Q: The target is a fungal N-terminal domain-containing protein from Armillaria, possibly just one domain of it: MAEVLGIVSSITALIQNTVTVVNYLKDVKNAPKECDELRRELEHLKICLTALKDTTQLSTPDDPWLATLQQLQDRFNELLELLDGLRTRLKAGSSRLKRMLRKIEWTMTRESVKDDLSRIERFKTLILIAVQHDHVALTLAIGGGMHDGPMDEDGEEPRVECTQQ

The starting binder is a nanobody, numbered sequentially along its chain: QVQLQESGGGLVQPGGSLRLSCAASGRTSNPFAVSWFRQAPGKEREFVAVAYLRTRKTFYADSVQGRFTVSRDDAKNTVYLQMNSLKPEDTAVYYCAIKLYDSSGEYKEYWGQGTQVTVSA

In silico complex, binder last:
Amino acid sequence: MAEVLGIVSSITALIQNTVTVVNYLKDVKNAPKECDELRRELEHLKICLTALKDTTQLSTPDDPWLATLQQLQDRFNELLELLDGLRTRLKAGSSRLKRMLRKIEWTMTRESVKDDLSRIERFKTLILIAVQHDHVALTLAIGGGMHDGPMDEDGEEPRVECTQQ
Amino acid sequence: QVQLQESGGGLVQPGGSLRLSCAASGRTSNPFAVSWFRQAPGKEREFVAVAYLRTRKTFYADSVQGRFTVSRDDAKNTVYLQMNSLKPEDTAVYYCAIKLYDSSGEYKEYWGQGTQVTVSA
């Protein structure tokens, strides 16, 4: 299967789709807690993706990092799918008039949101590792050897802030 | 330009089946997704199904889950919607749409003209 997008173009598409979903979520009338939580996590995802894009612009063409980063392409296709699904469900929950009036009705279940949040967190972890240029950790995570029980490490949360100021 | 044409619609009795086709002409290089929507008279267009071509996953609206199936023929660049156990509530104009990203990552979406499905005794 030929590659349709290069890795930088894939990151750009992810950023654009994340912004689109965040904007829909901001337009939800009487947003419940899970809607606000999803919006915040997607805003954080956007920050992580933007940081990742910036690192690709700083890399030399011969950097072995870019070859490693391209191994994320399948994971990026999965994230695009998740974002497209969110877009579609948010559009389906409201009429075109209500979307234009910024009065989107919330129709997602708590279980659906929980599943999406879990997937977003896994993607954020991969992206944060990539931002840090941690070749060993990223290679292990891509190879399917990523451990999902990592929160039992003594008092440490494997969390990296993507906040850019 | 990408042009889409749906076919296979018609009149069918409740409990019957139809297979819709979505044929693309023009330049379609590796679409991201092909989706089906429908619009009943006086209602908004609603999601029916989507096939993600790179992950080979399909998803369905709750109202059609278990009754409708998306399939594709890669050689013919054609996507199908098999509709079984049809109900009067399935009466609508059915549209296919192709979603793709260009080389710069810009989202593009193309729609067909629609095909009428009518389910009545």

A: All structures and binding effects here are model predictions, and experiments might show something different.

Q: Should I expect Val34Met + Arg56Gly + Lys99Tyr + Leu100Arg in the binder to leave binding intact, or change it?

A: Change it, much for the worse, with no reliable complex predicted. Of these positions, only Lys99 in CDR3 has a steady contact, a salt bridge to target Asp84. Tyrosine cannot supply that charge, though any of the replacements could contribute. The starting design remains the baseline.

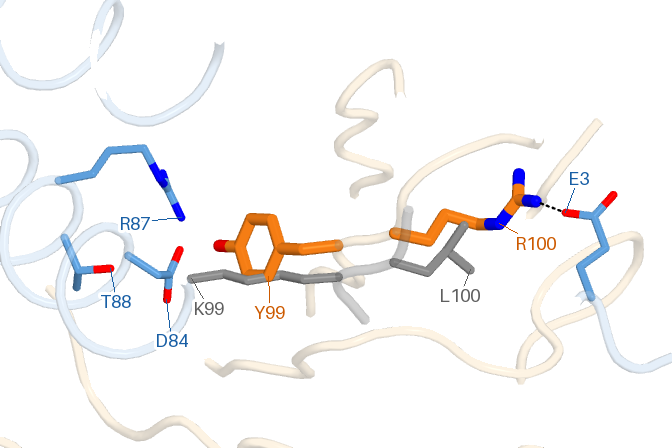
Lys99Tyr and Leu100Arg near target Asp84, Arg87 and Thr88, with old side chains gray, new ones orange and target residues blue. Here and below, any dashes link polar atoms that lie close in one sampled model; only those that persist from model to model count as bonds in the text.

Q: True or false: with Asn30Phe + Phe59Lys + Tyr101Met + Tyr107Glu, the binder no longer binds as well as the baseline.

A: True, it is predicted to bind far less well. In CDR3, Met101 keeps target Ala13 but loses the tyrosine's contacts with Leu5, Asn17 and Leu80. In CDR2, Lys59 only grazes target Glu81, where phenylalanine rested. The pose shifts, and Lys99 loses its packing against target Asp84. Glu107 gains a salt bridge to target Arg87 and Phe30 reaches Glu3 and Leu5, apparently without compensating.

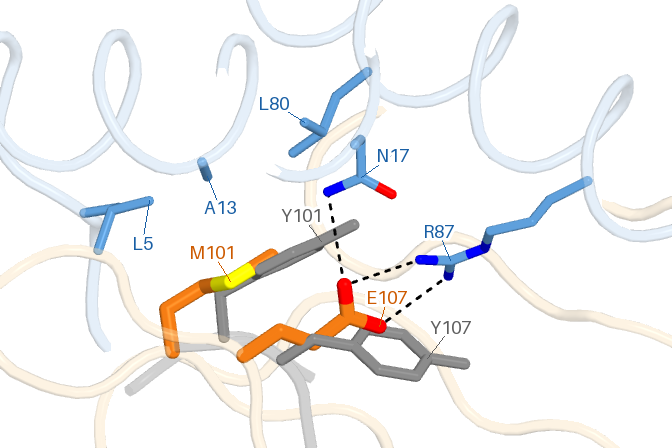
Tyr101Met and Tyr107Glu near target Leu5, Ala13, Asn17, Leu80 and Arg87.

Q: State how Tyr101Thr alters the interaction.

A: It leaves the predicted strength about the same. The small threonine retains only target Ala13, giving up Leu5, Leu80 and the hydrogen bond to Asn17. The binder moves, and Ser103 loses its backbone hydrogen bond to target Ser9. The contacts don't explain why this costs so little, but the ring seems dispensable. The baseline stays.

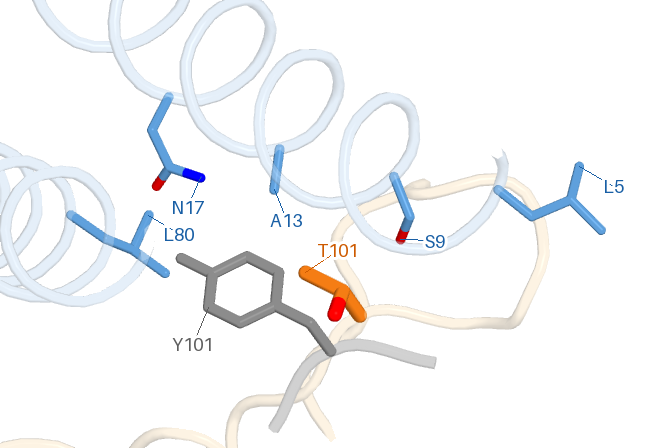
Tyr101Thr near target Leu5, Ala13, Asn17 and Leu80.

Q: Does Ser29Phe + Arg56Gly + Glu106Trp + Tyr107Arg weaken the interaction?

A: No, predicted binding is essentially unaffected, and the mutant is not kept. Binder positions 29 and 56 have no steady contact before or after. Trp106 lies against target Gln16, which glutamate only brushed, while Arg107 keeps the contact with target Arg87 but brings like charges together. In a shifted pose, Arg54 gains a salt bridge to target Asp74. Gains and costs may cancel.

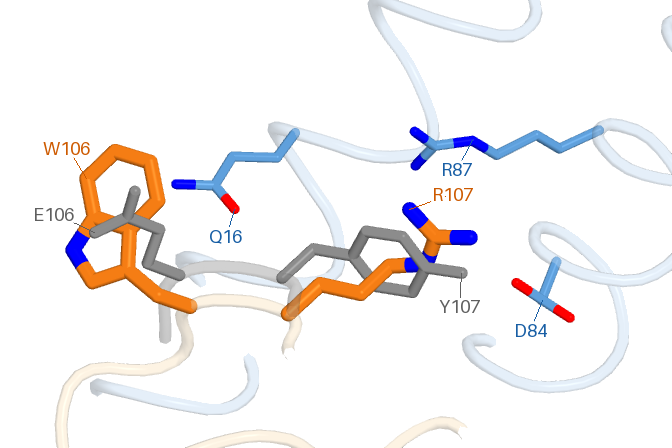
Tyr107Arg and Glu106Trp near target Gln16, Asp84 and Arg87.

Q: Should I expect Arg54Ser + Leu100Ala to leave binding intact, or change it?

A: Change it, for the better, in the prediction. In CDR2, Arg54 leans on target Asn77, whereas Ser54 hydrogen-bonds to target Glu81 through both side chain and backbone. As the binder resettles, Tyr52 gains hydrogen bonds to the target backbone at Asp84 and Gly85, and Phe47 reaches Ala92, although contacts with target Ser95 and Arg87 fade. A small hydroxyl side chain plausibly lets the loop sit closer, but Ala100 could help indirectly despite having no steady contact. This mutant becomes the baseline.

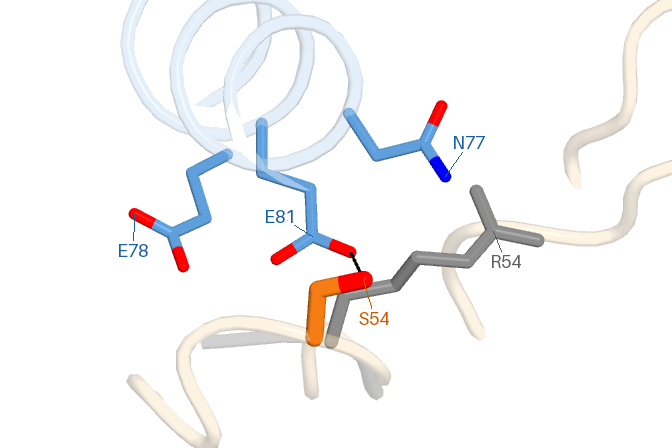
Arg54Ser near target Asn77, Glu78 and Glu81, with the old binder laid onto the new pose.

Q: True or false: with Ser54Gln + Thr55His + Phe59Val + Ser104Tyr, the binder no longer binds as well as the baseline.

A: True, modelled binding is weaker. Gln54 trades serine's hydrogen bonds to target Glu81 for contact with Asn77. His55 still bonds to target Glu81 and adds Asp74, but lacks threonine's backbone bond. Val59 loses the phenylalanine's contacts with target Gly85 and Arg89, and Tyr104, like serine, hardly meets the target. The pose moves, suggesting a disturbed CDR2 fit.

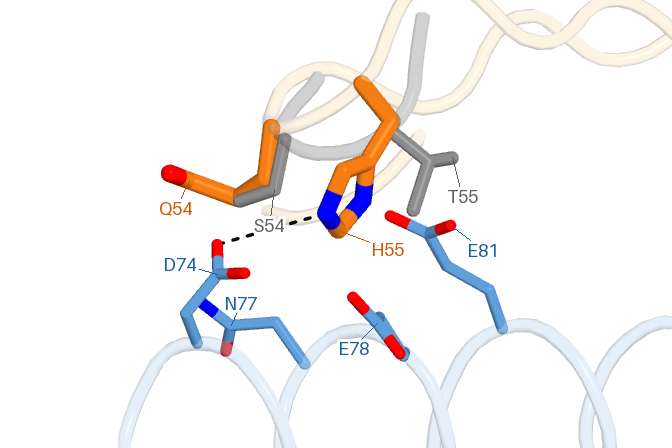
Thr55His and Ser54Gln near target Asp74, Asn77, Glu78 and Glu81, with the old binder laid onto the new pose.

Q: State how Tyr52Phe alters the interaction.

A: The predicted interaction is greatly diminished. This CDR2 ring still sits against target Glu81, Asp84 and Gly85, but the hydrogen bonds to the Asp84 side chain and the backbone of Asp84 and Gly85 vanish. Binder Glu44 and Phe59 also lose some packing. Since only a hydroxyl is removed, its bonds appear central to holding this helix.

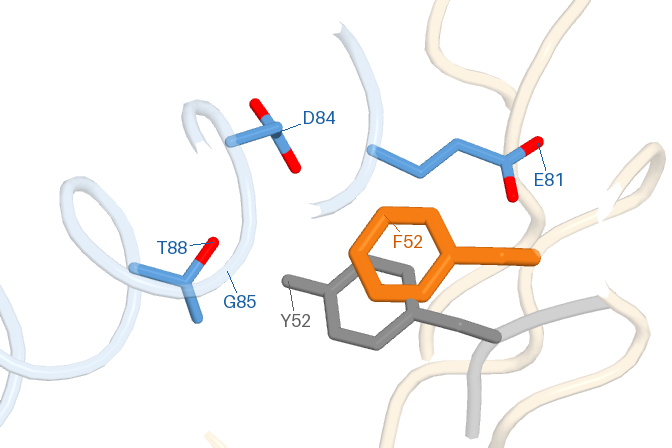
Tyr52Phe near target Glu81, Asp84, Gly85 and Thr88.

Q: Does Tyr52His weaken the interaction?

A: Yes, it weakens predicted binding, though less than phenylalanine does. Histidine keeps a hydrogen bond to target Asp84 but loses the backbone bonds and the Gly85 contact. Binder contacts with target Thr88 and Ala92 slip too. A shorter polar ring seems to do only part of tyrosine's job.

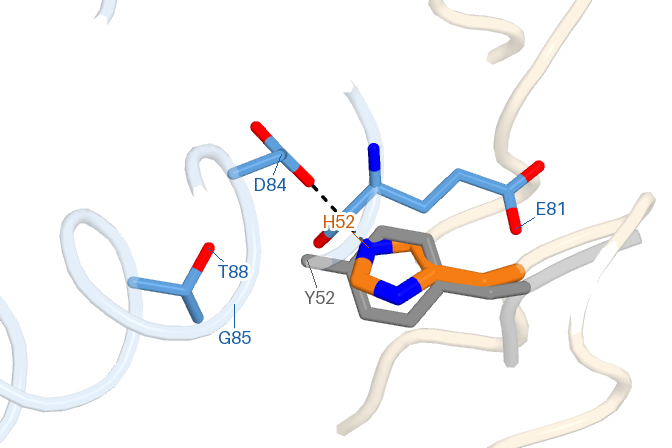
Tyr52His near target Glu81, Asp84, Gly85 and Thr88.

Q: Should I expect Gly105Leu + Tyr107Trp to leave binding intact, or change it?

A: Expect a large change for the worse. Both CDR3 positions go from glancing to fuller contact, Leu105 with target Ser9 and Thr12, and Trp107 with Asn17, Asp84 and Arg87. However, the pose shifts, Lys57 loses its salt bridge to target Asp115, and Phe47 leaves Ala92. The combined bulk may lever the binder away from contacts elsewhere.

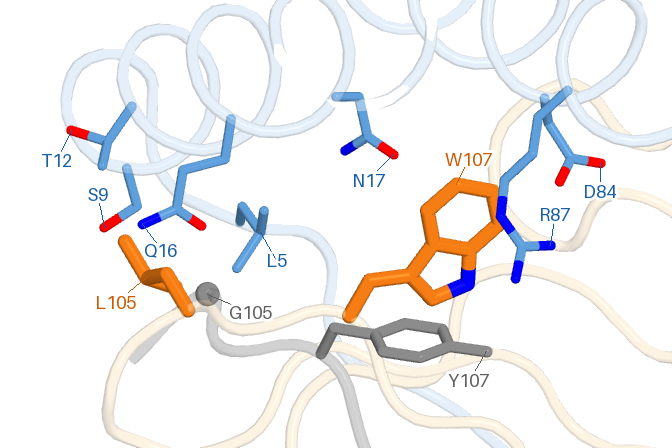
Gly105Leu and Tyr107Trp near target Ser9, Thr12, Asn17, Asp84 and Arg87.

Q: True or false: with Phe32Asp, the binder no longer binds as well as the baseline.

A: True, predicted binding is far poorer, with no dependable placement on the target. Phe32 in CDR1 covers target Leu80, Glu81 and Asp84. Aspartate removes that nonpolar cover and would put a negative charge beside two acids, and both effects probably hurt.

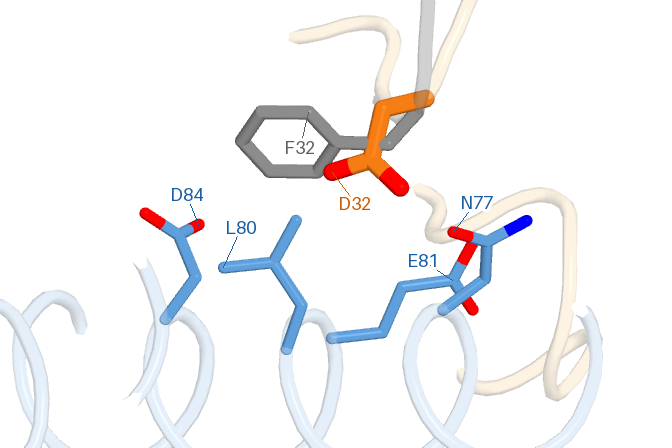
Phe32Asp near target Leu80, Glu81 and Asp84, with the mutant laid onto the earlier design's pose.

Q: State how Tyr101Arg alters the interaction.

A: The modelled interaction is enhanced. Arg101 keeps target Leu80 but gives up Ala13 and the hydrogen bond to Asn17. Binder Tyr107 now settles against target Ala13 and Leu80, while Lys99 loses a hydrogen bond to Thr88. Arginine forms no salt bridge, so the benefit may come from letting CDR3 rearrange. This is the new baseline.

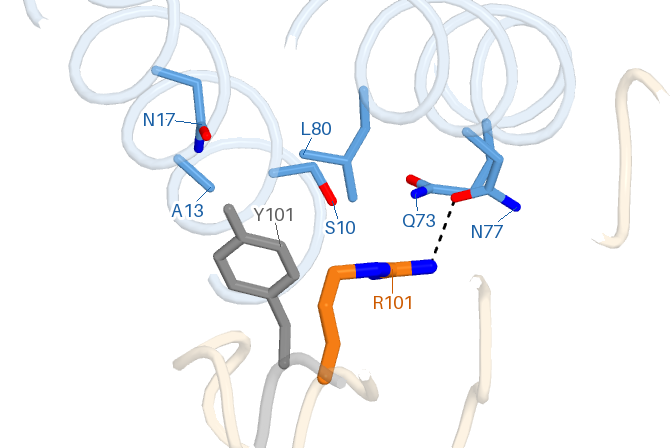
Tyr101Arg near target Ala13, Asn17, Asn77 and Leu80.

Q: Does Ser54Tyr + Phe59Trp + Lys99Arg + Gly105Trp weaken the interaction?

A: No, computed binding is about level, so the baseline stands. Tyr54 keeps the backbone bond to target Glu81 and swaps the side-chain bond for one to Asn77. Trp59 retains target Arg89, and Arg99 preserves the salt bridge to Asp84. Trp105 spreads over target Ser9, Ser10, Ala13, Phe76 and Leu80, while Arg101 loses Leu80 and Tyr107 loses Ala13. It seems to take over its neighbors' contacts, for little net gain.

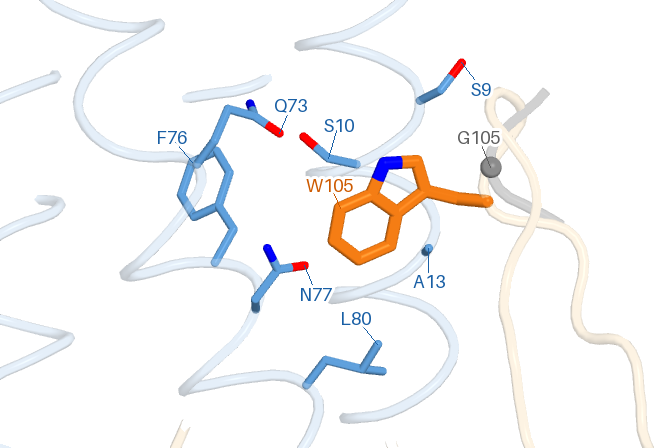
Gly105Trp near target Ser9, Ser10, Ala13, Phe76 and Leu80.

Q: Should I expect Pro31Ser + Lys99Ala + Arg101Thr + Tyr107Arg to leave binding intact, or change it?

A: The prediction is a change for the better. Ala99 gives up the salt bridge to target Asp84, and Arg107 takes it over, leaving the tyrosine's site at Ala13, Asn17 and Leu80. Like Lys99 before it, Arg107 lies near the positive target Arg87. Thr101 touches target Leu5 instead of Leu80, and position 31 still has no steady contact. In the shifted pose, Tyr52 gains a hydrogen bond to target Thr88, and Ser103 one to Ser9.

Thr101 and Arg107 each appear in an earlier neutral mutant, so context probably matters, perhaps because removing Lys99 frees Asp84 for arginine. All four replacements enter the baseline together.

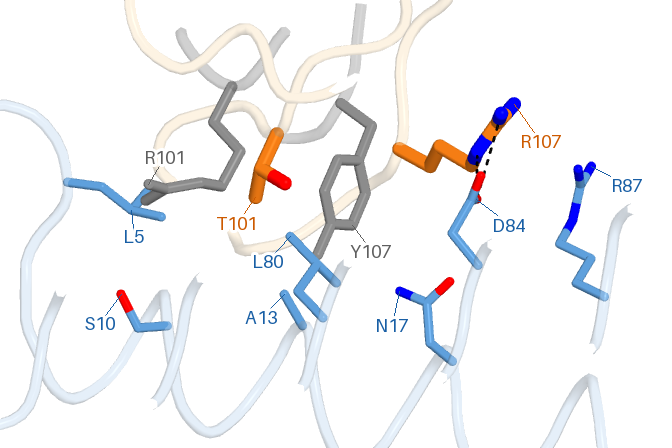
Tyr107Arg and Arg101Thr near target Leu5, Leu80, Asp84 and Arg87.

Q: True or false: with Asn30Met + Thr55Lys + Asp102Met + Ser103Gln, the binder no longer binds as well as the baseline.

A: True, it is predicted to bind far less well, and its position becomes uncertain. In the baseline, Thr55 touches target Glu78 and hydrogen-bonds to Glu81, Ser103 bonds to Ser9, and Asn30 and, faintly, Asp102 meet Leu5. Lysine complements those acids in charge but may fit worse than threonine. The cause cannot be narrowed to one replacement.

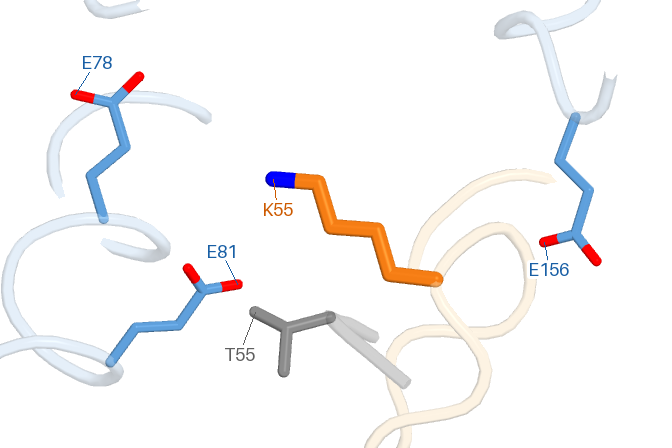
Thr55Lys near target Glu78 and Glu81.

Q: State how Arg56Ala + Lys57His alters the interaction.

A: It is sharply diminished in the prediction, which gives no trustworthy complex. In CDR2, Arg56 only skims target Glu81, while Lys57 forms a salt bridge with Asp115 despite nearby Arg119. Histidine is shorter and mostly uncharged. An earlier mutant tolerates Gly56, so Lys57 is the likelier loss, although it is not isolated.

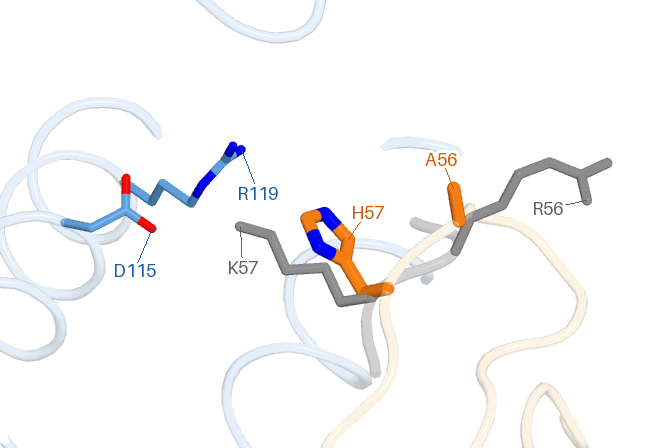
Lys57His and Arg56Ala with target Asp115 and Arg119, the mutant laid onto the earlier design's pose.

Q: Does Ser54Asn + Ser104Asn + Gly105Arg + Arg107Lys weaken the interaction?

A: Yes, predicted binding falls steeply, and no convincing arrangement emerges. The replacements alter Ser54, bonded to target Glu81, and Arg107, paired with Asp84, and they enlarge two small residues that skirt the target helix around Ser9. Lysine keeps the charge but lacks arginine's broad bonding group. With no reliable structure, the cause stays open.

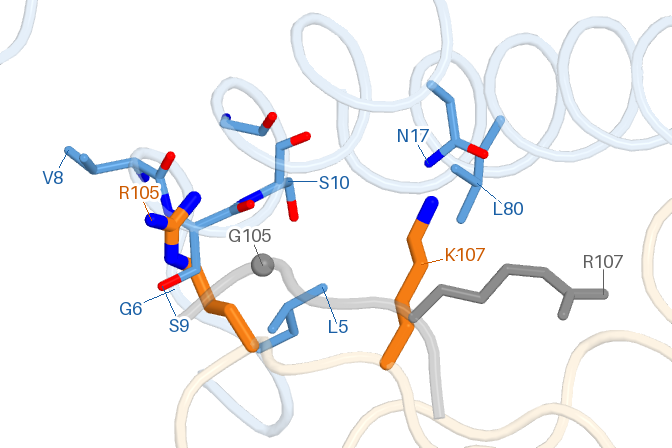
Arg107Lys and Gly105Arg with target Leu5, Ser9, Thr12, Asn17 and Leu80, the mutant laid onto the earlier design's pose.

Q: Which design is best overall?

A: The standing baseline, carrying Pro31Ser + Arg54Ser + Lys99Ala + Leu100Ala + Tyr101Thr + Tyr107Arg relative to the start. It is predicted to bind far better than the starting design, with a confidently modelled interface.

Its sequence is: QVQLQESGGGLVQPGGSLRLSCAASGRTSNSFAVSWFRQAPGKEREFVAVAYLSTRKTFYADSVQGRFTVSRDDAKNTVYLQMNSLKPEDTAVYYCAIAATDSSGERKEYWGQGTQVTVSA

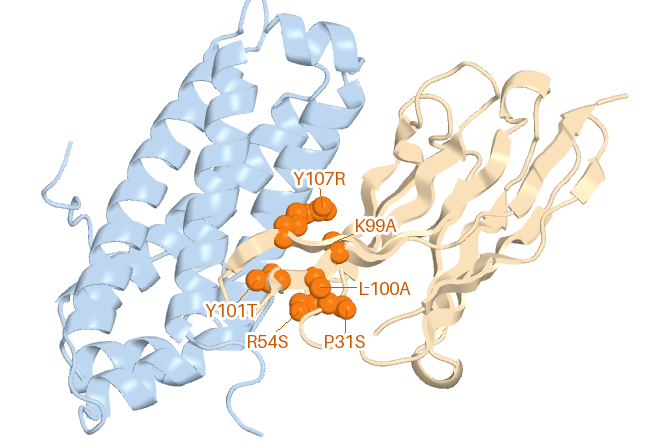
The whole final complex, with the target pale blue, the binder pale orange and side chains that differ from the start as orange spheres.

Q: What does this target want from a binder?

A: The predictions favor a close fit to the target helix bearing Leu80, Glu81, Asp84 and Gly85. The clearest preferences are binder Tyr52, whose hydroxyl bonds to that helix, and Phe32, which gives it nonpolar cover. Ser54 and Thr55 suit target Glu81, though a mutant containing Tyr54 is tolerated.

On less direct evidence, they favor positive side chains that reach target acids: Lys57 for Asp115, and Arg107, together with Ala99, for Asp84. Binder Phe47, Phe59 and Glu44 extend the interface along target Thr88 to Arg96. Position 101 needs no aromatic ring, with arginine or threonine serving depending on its neighbors.

The predictions disfavor removing the Tyr52 hydroxyl, placing an acid at 32, and probably losing the charge at 57. Extra CDR3 bulk calls for caution, since its new contacts can come at the expense of existing ones.